The starting design is a nanobody against a DUF4242 domain-containing protein from a Myxococcales bacterium. Structures and binding effects alike are model predictions, so experiments could show something different. Residues are numbered sequentially along each chain, with no antibody numbering scheme.

Target sequence: MVVFEVYLTPGANPEELFTRETLEETRAKVMTLEEAERSGLSGFKPTEHPGELRLVMCDDREARFVHMRLEGSGIVSSFRGHEVDAELR

Starting nanobody: EVQLQESGGGLVQAGGSLRLSCAASGSISRYDLLGWYRQAPGKQREVVAVILRSGRTYYVDSVKGRFTISRDNAKNTVYLQMNSLKPEDTAVYYCNVESWDGKTPSEWGKGTLVTVSS

Predicted complex (target, then binder):
């Protein structure tokens, strides 16, 4: 799996990160830090305001598409991605 | 920024093999994802194979067991070994590299044509 740590622009609506069609195609999961911790994911240290942090998790083969969407997004102020061993359900 | 150049394409009979190379003008060790993609006439560009920084690989189902992606960081080169080629593998093959640092643009090669005759 791959996770992207995404900081949204202040006041942005997180539901605008991906269209419904995109989420269905990629099976990507968008989580707050709290949601990720409840799911057993750990080791994420916020470098900016935690309330604007979203974790976007996807399968390895979808990582290029998710990365392209984040690069092109008008509501993303910064992001960083890395590989993880966790699996999406 | 890195420039990518594919080579090794050509005409081959079905059942044959080709090895594609993607030579980079700089270091590839810093990229998080290296990949091969293909575009057949009249179709969208599709993923063929990717290799991650960790060495994990993914292949589209139609090439599993026939194609192998690999990398040589010392030579700044990505390879695609293509065995048991089929006419449906006919396409322009592109390499791509990307970094997930939120700063570095992804880079594409110019493509190399593979034609598989029946």
């Amino acid at each position: 799996m791959v996770v992207f740590e995404v900081y949204l622009t202040p006041g942005a609506n997180p539901e605008e990160l991906f269209t419904r069609e995109t989420l269905e195609e990629t099976r990507a999961k968008v989580m707050t830090l709290e949601e990720a911790e409840r799911s057993g994911l750990s080791g994420f240290k916020p470098t900016e305001h935690p309330g604007e942090l979203r974790l976007v998790m996807c399968d390895d083969r979808e990582a290029r598409f998710v990365h392209m969407r984040l690069e092109g997004s008008g509501i993303v102020s910064s992001f960083r991605g890395h590989e993880v061993d966790a699996e999406l359900r | 920024e890195v420039q990518l150049q594919e080579s090794g394409g050509g005409l081959v009979q079905a059942g044959g093999s080709l090895r594609l190379s993607c030579a980079a003008s700089g270091s590839i060790s810093r990229y998080d994802l290296l990949g091969w993609y293909r575009q057949a006439p009249g179709k969208q560009r599709e993923v063929v194979a990717v290799i991650l920084r960790s060495g994990r690989t993914y292949y589209v189902d139609s090439v599993k067991g026939r194609f192998t992606i690999s990398r040589d960081n010392a030579k700044n080169t990505v390879y695609l070994q293509m065995n048991s080629l089929k006419p449906e593998d006919t396409a322009v093959y592109y390499c791509n590299v990307e970094s997930w640092d939120g700063k570095t643009p992804s880079e594409w090669g110019k493509g190399t044509l593979v034609t598989v005759s029946s």

The nanobody covers a helix and the strands beside it. In CDR3, Trp100 lies between the two, while Glu98 and Ser99 hydrogen-bond to the target's helical His67. In CDR2, Leu52, Arg53, Ser54 and Arg56 gather around the target's acidic Asp60, Glu83 and Asp85. Nanobody Tyr58 rests against target Arg61, and framework Tyr37 hydrogen-bonds to target Arg64.

## Variant 1: G102S

Gly102, in CDR3, only grazes target Phe79. With serine here, predicted affinity rises, and this variant becomes the running best.

Ser102 lies against target Ser78 and Phe79 and hydrogen-bonds to the Phe79 backbone, including a main-chain pairing. Serine is less flexible than glycine and probably steadies the loop along this strand, although nanobody Arg56 loses its bond to target Met1 and Glu98 its contact with target Arg64.

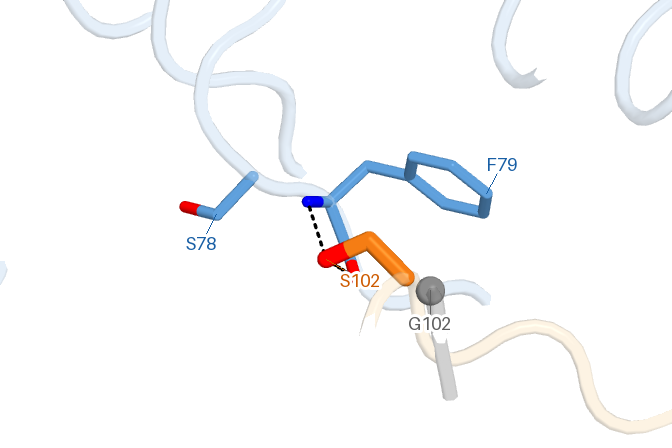
G102S beside target Ser78 and Phe79, with the old side chain in gray, the new one in orange and target residues in blue. Here and below, any dashes link polar atoms that lie close in one sampled model; some don't hold up in repeat predictions, and the text doesn't count them.

## Variant 2: E98N and T104P

Both positions are in CDR3, where Glu98 touches and hydrogen-bonds to target His67 and Thr104 has no lasting target contact. Predicted affinity falls sharply.

The shorter Asn98 hardly reaches His67, and Pro104 stays clear of the target. Weaker contact with the helix or a stiffened loop could be responsible, but the pair cannot be separated here.

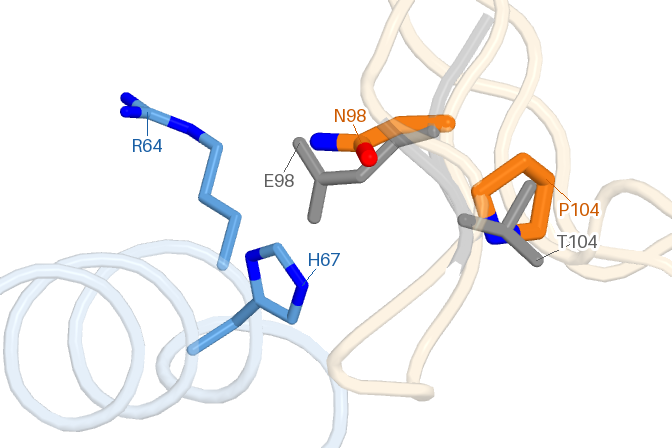
E98N and T104P, with target Arg64 and His67.

## Variant 3: W100M

Trp100 of CDR3 touches target Val2, Phe4, Ala63, His67, Gly81 and His82, and pairs with Gly81 through the backbone. Methionine brings a large fall in predicted affinity.

No reliable binding arrangement emerges. Methionine is hydrophobic too, but its thin, flexible chain probably cannot span helix and strands as the broad indole ring does.

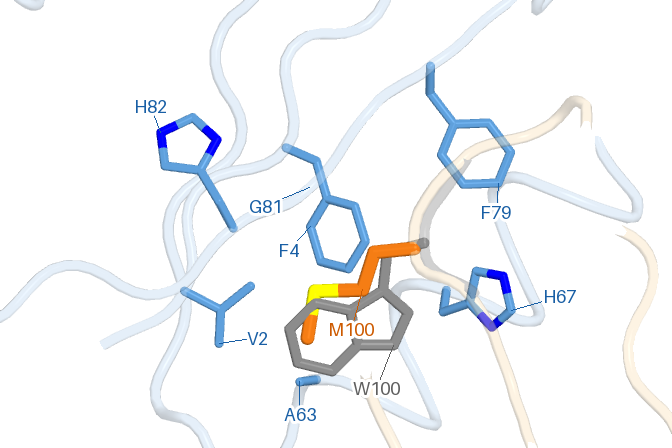
W100M among target Val2, Phe4, Ala63, His67, Phe79, Gly81 and His82.

## Variant 4: R53K and T104P

Arg53 of CDR2 hydrogen-bonds through its backbone to target Glu83, while Thr104 sits away from the target. Together, these mutations make predicted affinity fall steeply.

Lys53 keeps the positive charge but only brushes Glu83, and Pro104 gains no contact. The lost bond and proline's restriction of the CDR3 backbone are both possible causes.

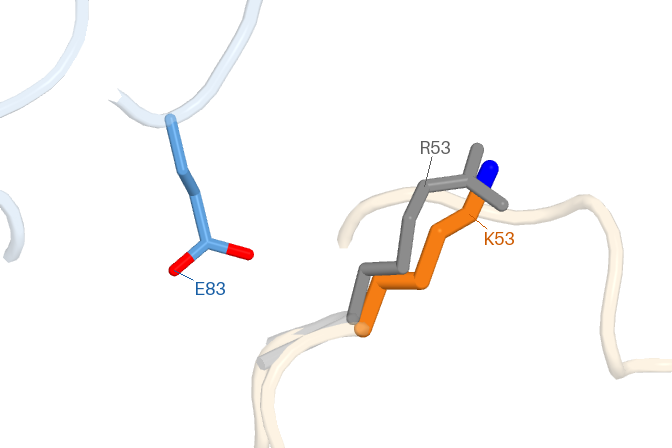
R53K near target Glu83.

## Variant 5: R53K

Here only Arg53, with its backbone bond to target Glu83, is replaced. Predicted affinity holds about level, and the G102S design remains the running best.

Lys53 again makes scant contact with Glu83, so that bond appears dispensable. The fall in variant 4 therefore points to Pro104 in this setting, alone or in combination with lysine.

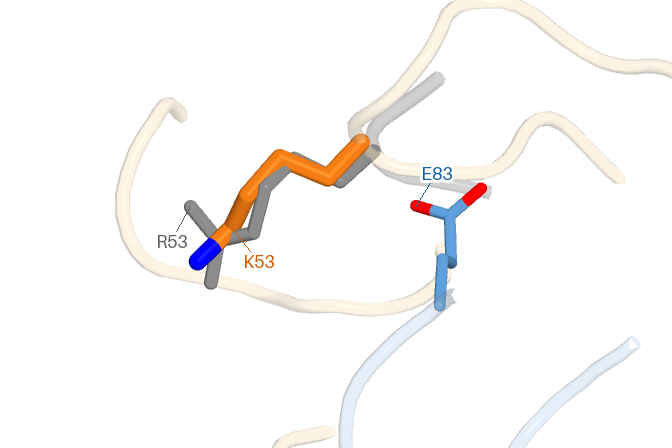
R53K as a single mutation, with target Glu83.

## Variant 6: E98N and S99R

These CDR3 neighbours both hydrogen-bond to target His67, Ser99 through its backbone. The result is a large fall in predicted affinity.

Asn98 still touches His67, but both bonds are gone, and nanobody Trp100 loses contact with target His82. Arg99 also brings a positive charge close to target Arg80. Repulsion and the lost bonds may each contribute.

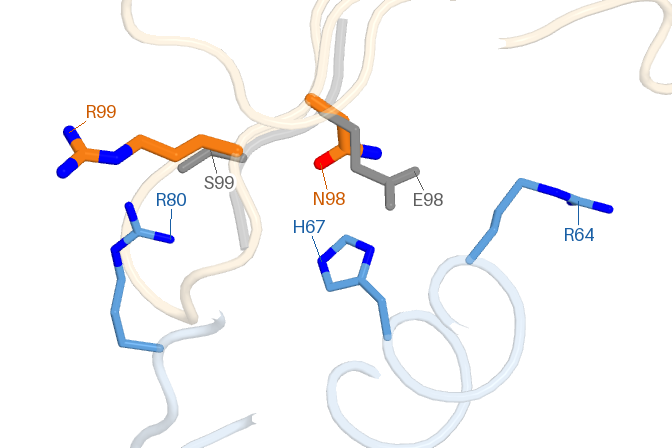
E98N and S99R, with target Arg64, His67 and Arg80.

## Variant 7: D101R

Asp101, in CDR3, makes only glancing contact with target Phe79 and Arg80. When it becomes arginine, predicted affinity falls.

Arg101 sits near target Arg80, and nanobody Glu98 no longer nestles against target His67. Even a residue with little direct contact feels nearby charges, and turning a favourable pairing into a repulsive one is the likely cost.

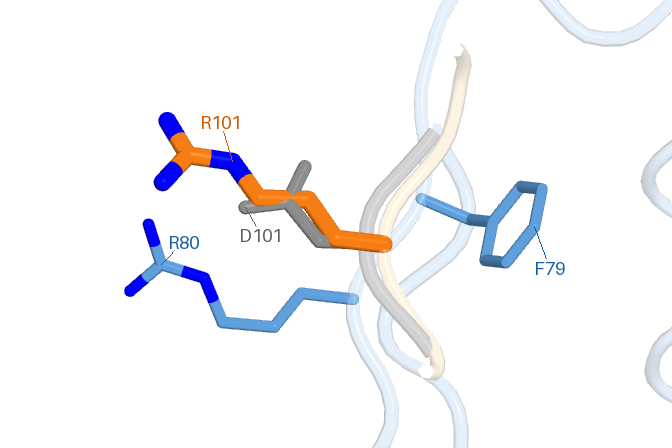
D101R beside target Phe79 and Arg80.

## Variant 8: Y58N and T104P

Tyr58 of CDR2 leans on target Arg61, and Thr104 of CDR3 has no stable contact. Predicted affinity rises, making this the running best, which now carries G102S, Y58N and T104P.

The nanobody shifts on the target. Asn58 still touches Arg61, while Pro104 meets His67, Met68 and Glu71 along the target helix. Nanobody Val47 and Val50 move against target Arg61, and Val50 also reaches target Asp60. In exchange, Ser99 and Trp100 give up their backbone bonds, and Trp100 leaves target Ala63.

The smaller residue at 58 may allow a placement in which the proline ring finds a surface to rest on. That would explain why Pro104 made no contact alongside Tyr58, though Y58N is not tested alone.

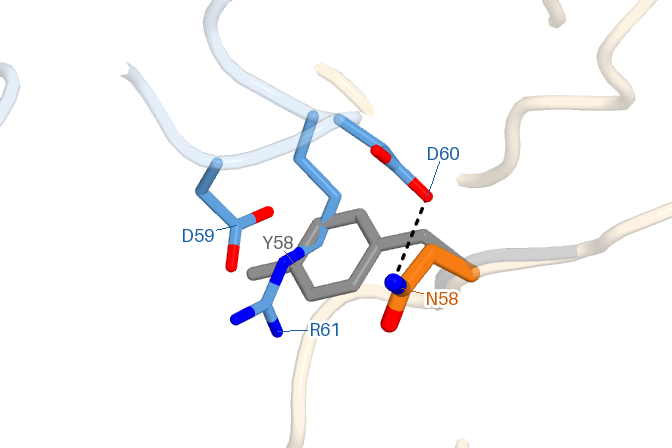
Y58N with target Asp59, Asp60 and Arg61, the old binder laid onto the new pose.

## Variant 9: N58L and P104T

Asn58 touches target Arg61, and Pro104 lies along target His67, Met68 and Glu71. With leucine at 58 and threonine restored, predicted affinity falls.

The nanobody moves again. Leu58 contacts target Asp60 and Arg61, but Thr104 leaves the helix, and nanobody Val47 and Val50 lose their contacts at Asp60 and Arg61. Hydrogen bonds from nanobody Tyr37 and Ser99 form, but apparently do not make up for the lost packing.

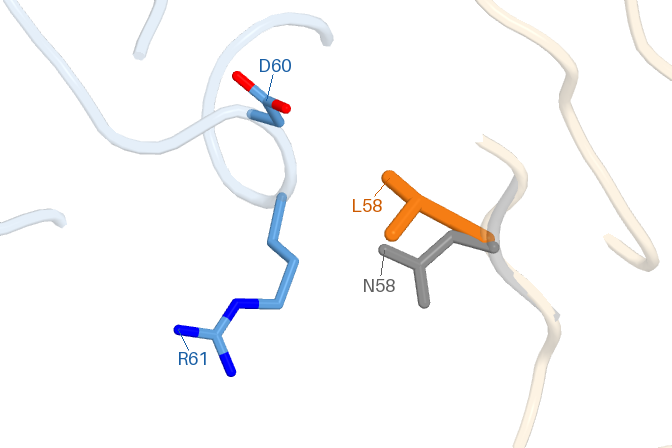
N58L with target Asp60 and Arg61, the old binder laid onto the new pose.

## Variant 10: R53N and N58Y

Both mutations are in CDR2, where the Arg53 backbone bonds to target Glu83 and Asn58 contacts target Arg61. Predicted affinity falls a long way.

The complex has no dependable predicted structure. Restoring Tyr58 recreates the pairing with Pro104 that fared poorly in variants 2 and 4. Asn53 also removes a positive charge near an acidic patch, so either mutation could matter.

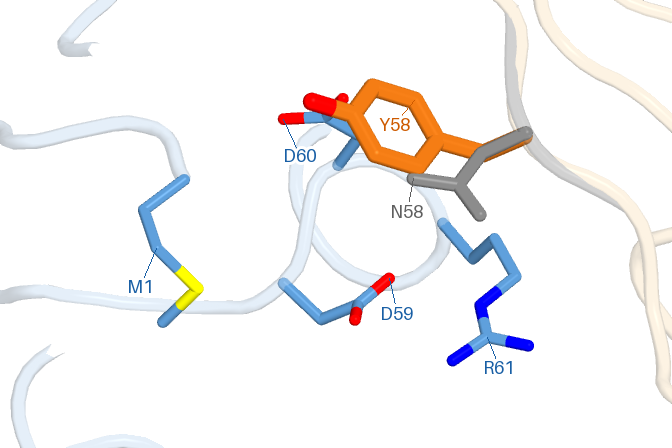
N58Y with target Met1, Asp59, Asp60 and Arg61, the variant laid onto the earlier design's pose.

## Variant 11: N58Q and K103N

In the running best, Asn58 rests on target Arg61, and Lys103 of CDR3 on target Glu71. A steep fall in predicted affinity follows.

Gln58 keeps the Arg61 contact and bonds to the target's Asp60 backbone, but the nanobody shifts and its Val47 and Val50 lose their hold there. Asn103 has no lasting contact. The longer side chain at 58 may disturb the fit, and removing lysine gives up a positive charge beside Glu71.

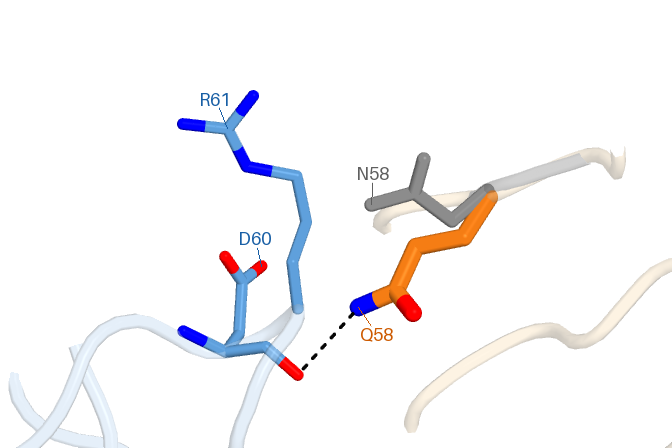
N58Q with target Asp60 and Arg61, the old binder laid onto the new pose.

## Variant 12: N58D and P104T

These mutations replace Asn58, against target Arg61, and Pro104, against target His67, Met68 and Glu71. Predicted affinity falls heavily.

Asp58 forms a salt bridge with Arg61, but Thr104 is off the helix and nanobody Lys103 parts from Glu71. Variant 9 has the same threonine and loses less, so aspartate seems to suit position 58 less than leucine does. The target's nearby Asp59 and Asp60 may offset the benefit of the bridge.

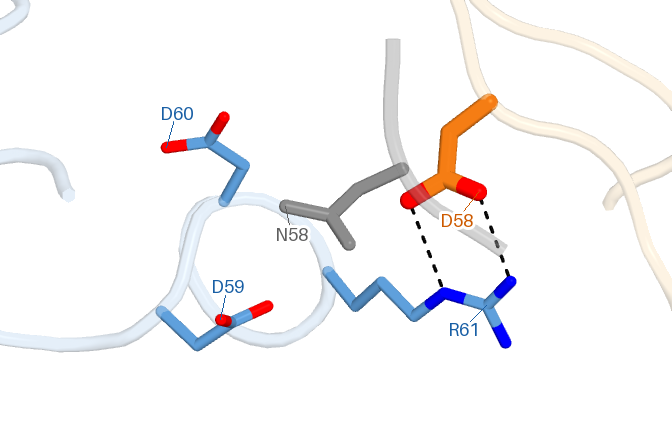
N58D near target Asp59, Asp60 and Arg61.

## Variant 13: L52F

Leu52 of CDR2 is tucked against target Asp60 and Glu83. Phenylalanine causes a large fall in predicted affinity.

No convincing pose is found. The rigid ring may be too bulky for the space between those target side chains.

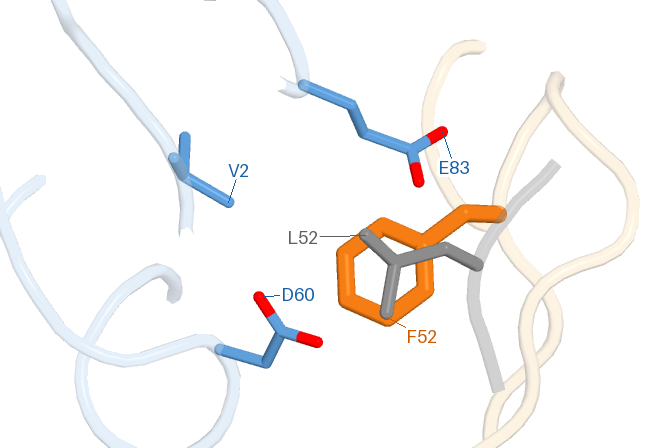
L52F with target Val2, Asp60 and Glu83.

## Variant 14: L52Q

The same leucine, touching target Asp60 and Glu83, becomes glutamine. Predicted affinity falls by a wide margin.

Gln52 retains both contacts and hydrogen-bonds to Asp60, but nanobody Arg56 loses its salt bridge to Asp60 and its bond to the target's Met1 backbone. Glutamine may compete with Arg56 for the acid. Taken with L52F, this suggests that the site needs a compact nonpolar side chain despite its charged surroundings.

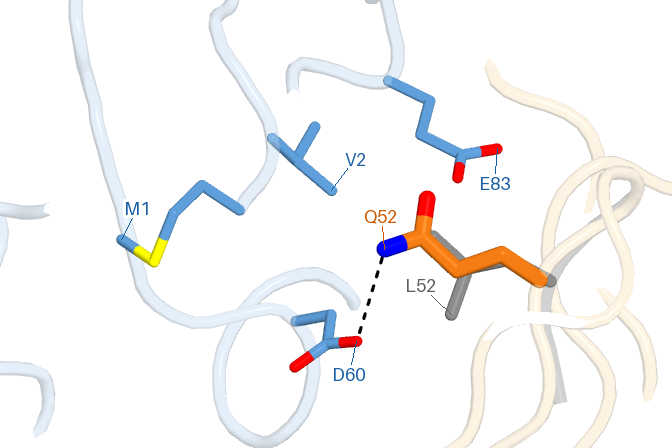
L52Q with target Met1, Val2, Asp60 and Glu83.

## Variant 15: E98N and S106D

Glu98 now forms a salt bridge with target Arg64 and a hydrogen bond with target His67. Ser106, later in CDR3, just skims target Arg64 and Met68. Predicted affinity rises, and both mutations join the running best.

Asp106 takes over the bridge to Arg64 and lies against Met68, while Asn98 still touches Arg64 and bonds to His67. Nanobody Leu33 settles against target Ala63 and Arg64, and Ser99 regains its His67 bond as Ser102 loses one. The negative charge may be better placed at 106. Since E98N also appears in the unfavourable variants 2 and 6, its value probably depends on its surroundings, and neither mutation can take sole credit.

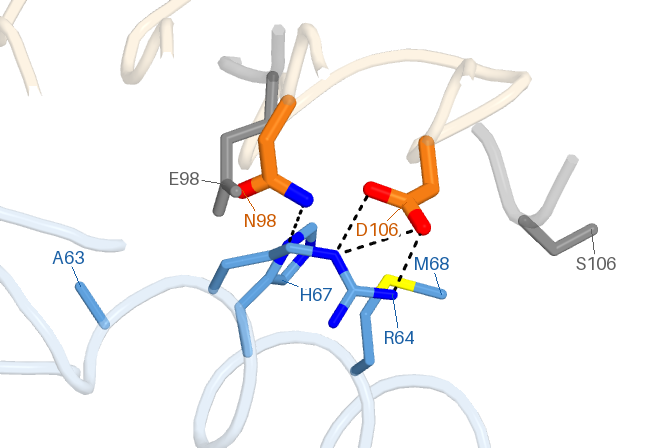
E98N and S106D, with target Ala63, Arg64, His67 and Met68.

## Variant 16: N96Y

Asn96, at the base of CDR3, has only slight contact with target Arg64. On changing it to tyrosine, predicted affinity falls sharply.

Tyr96 presses against Arg64, but nanobody Leu33 and Asn98 lose contact with that residue, and Leu33 also leaves target Ala63. The large ring probably crowds out neighbours that already fit well.

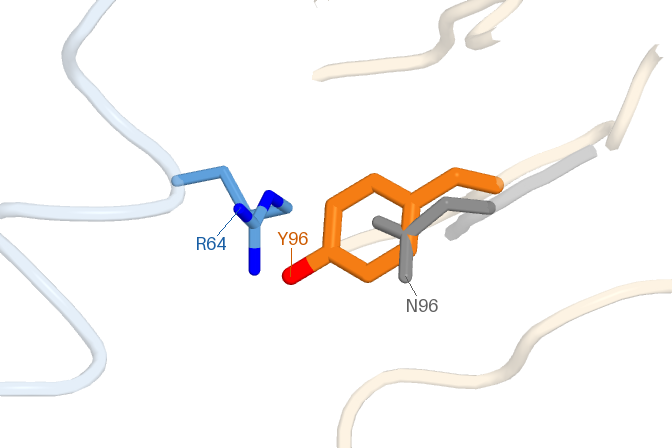
N96Y beside target Arg64.

## Variant 17: N58D and D106S

Asn58 contacts target Asp60 and Arg61, while Asp106 bridges to target Arg64 and touches Met68. The fall in predicted affinity is large.

There is no trustworthy pose to inspect. With Asn98 present, reverting 106 leaves neither position able to form a salt bridge with Arg64. Asp58 may add repulsion from the target's acids, as suspected in variant 12.

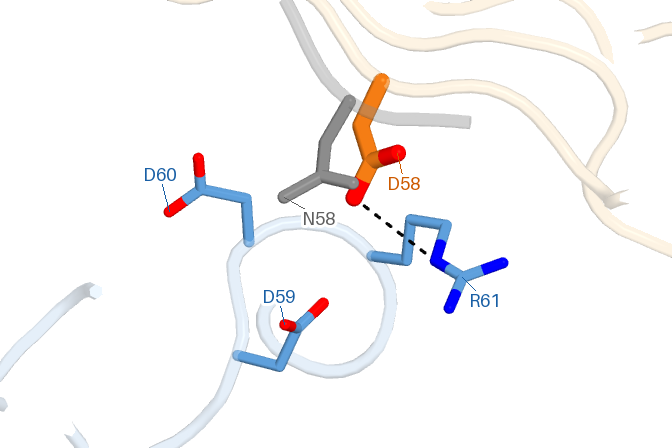
N58D with target Asp59, Asp60 and Arg61.

## The resulting design

Variant 15 is the best overall, combining Y58N, E98N, G102S, T104P and S106D. Its predicted affinity is far above that of the starting design, and its interface is modelled with confidence.

Final nanobody: EVQLQESGGGLVQAGGSLRLSCAASGSISRYDLLGWYRQAPGKQREVVAVILRSGRTNYVDSVKGRFTISRDNAKNTVYLQMNSLKPEDTAVYYCNVNSWDSKPPDEWGKGTLVTVSS

In this structure, nanobody Pro105 lies against target Met68 and Glu71. Ser102 and Pro104 are not among the steady contacts, so any remaining benefit from them may come through loop shape.

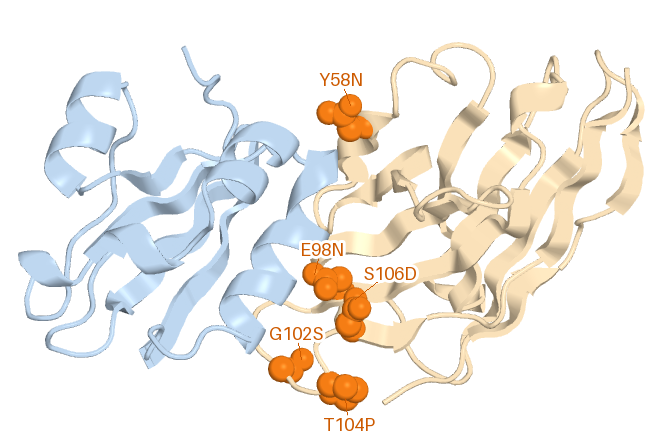
The whole final complex, with the target in pale blue, the binder in pale orange and side chains that differ from the start as orange spheres.

## What this target wants

The predictions favour a broad aromatic side chain, tryptophan, at nanobody position 100, spanning target Val2, Phe4, His67, Gly81 and His82. At the acidic patch they favour leucine at 52, Ser54 bonding to target Glu83, and Arg56 bridging to target Asp60 and Asp85. Lysine can stand in for arginine at 53.

Along the target helix, the favoured arrangement has Asp106 paired with Arg64, Lys103 paired with Glu71, and the small polar Asn98 and Ser99 bonded to His67. A small neutral asparagine at 58, together with proline at 104, goes with close packing of nanobody Val47 and Val50 against target Arg61. These positions appear coupled and are best judged in combination.

The predictions disfavour positive charge near target Arg80, aromatic bulk at 52 or 96, glutamine at 52, methionine at 100 and probably an acid at 58. A new hydrogen bond or salt bridge offers little predicted gain when it comes at the expense of the surrounding contacts.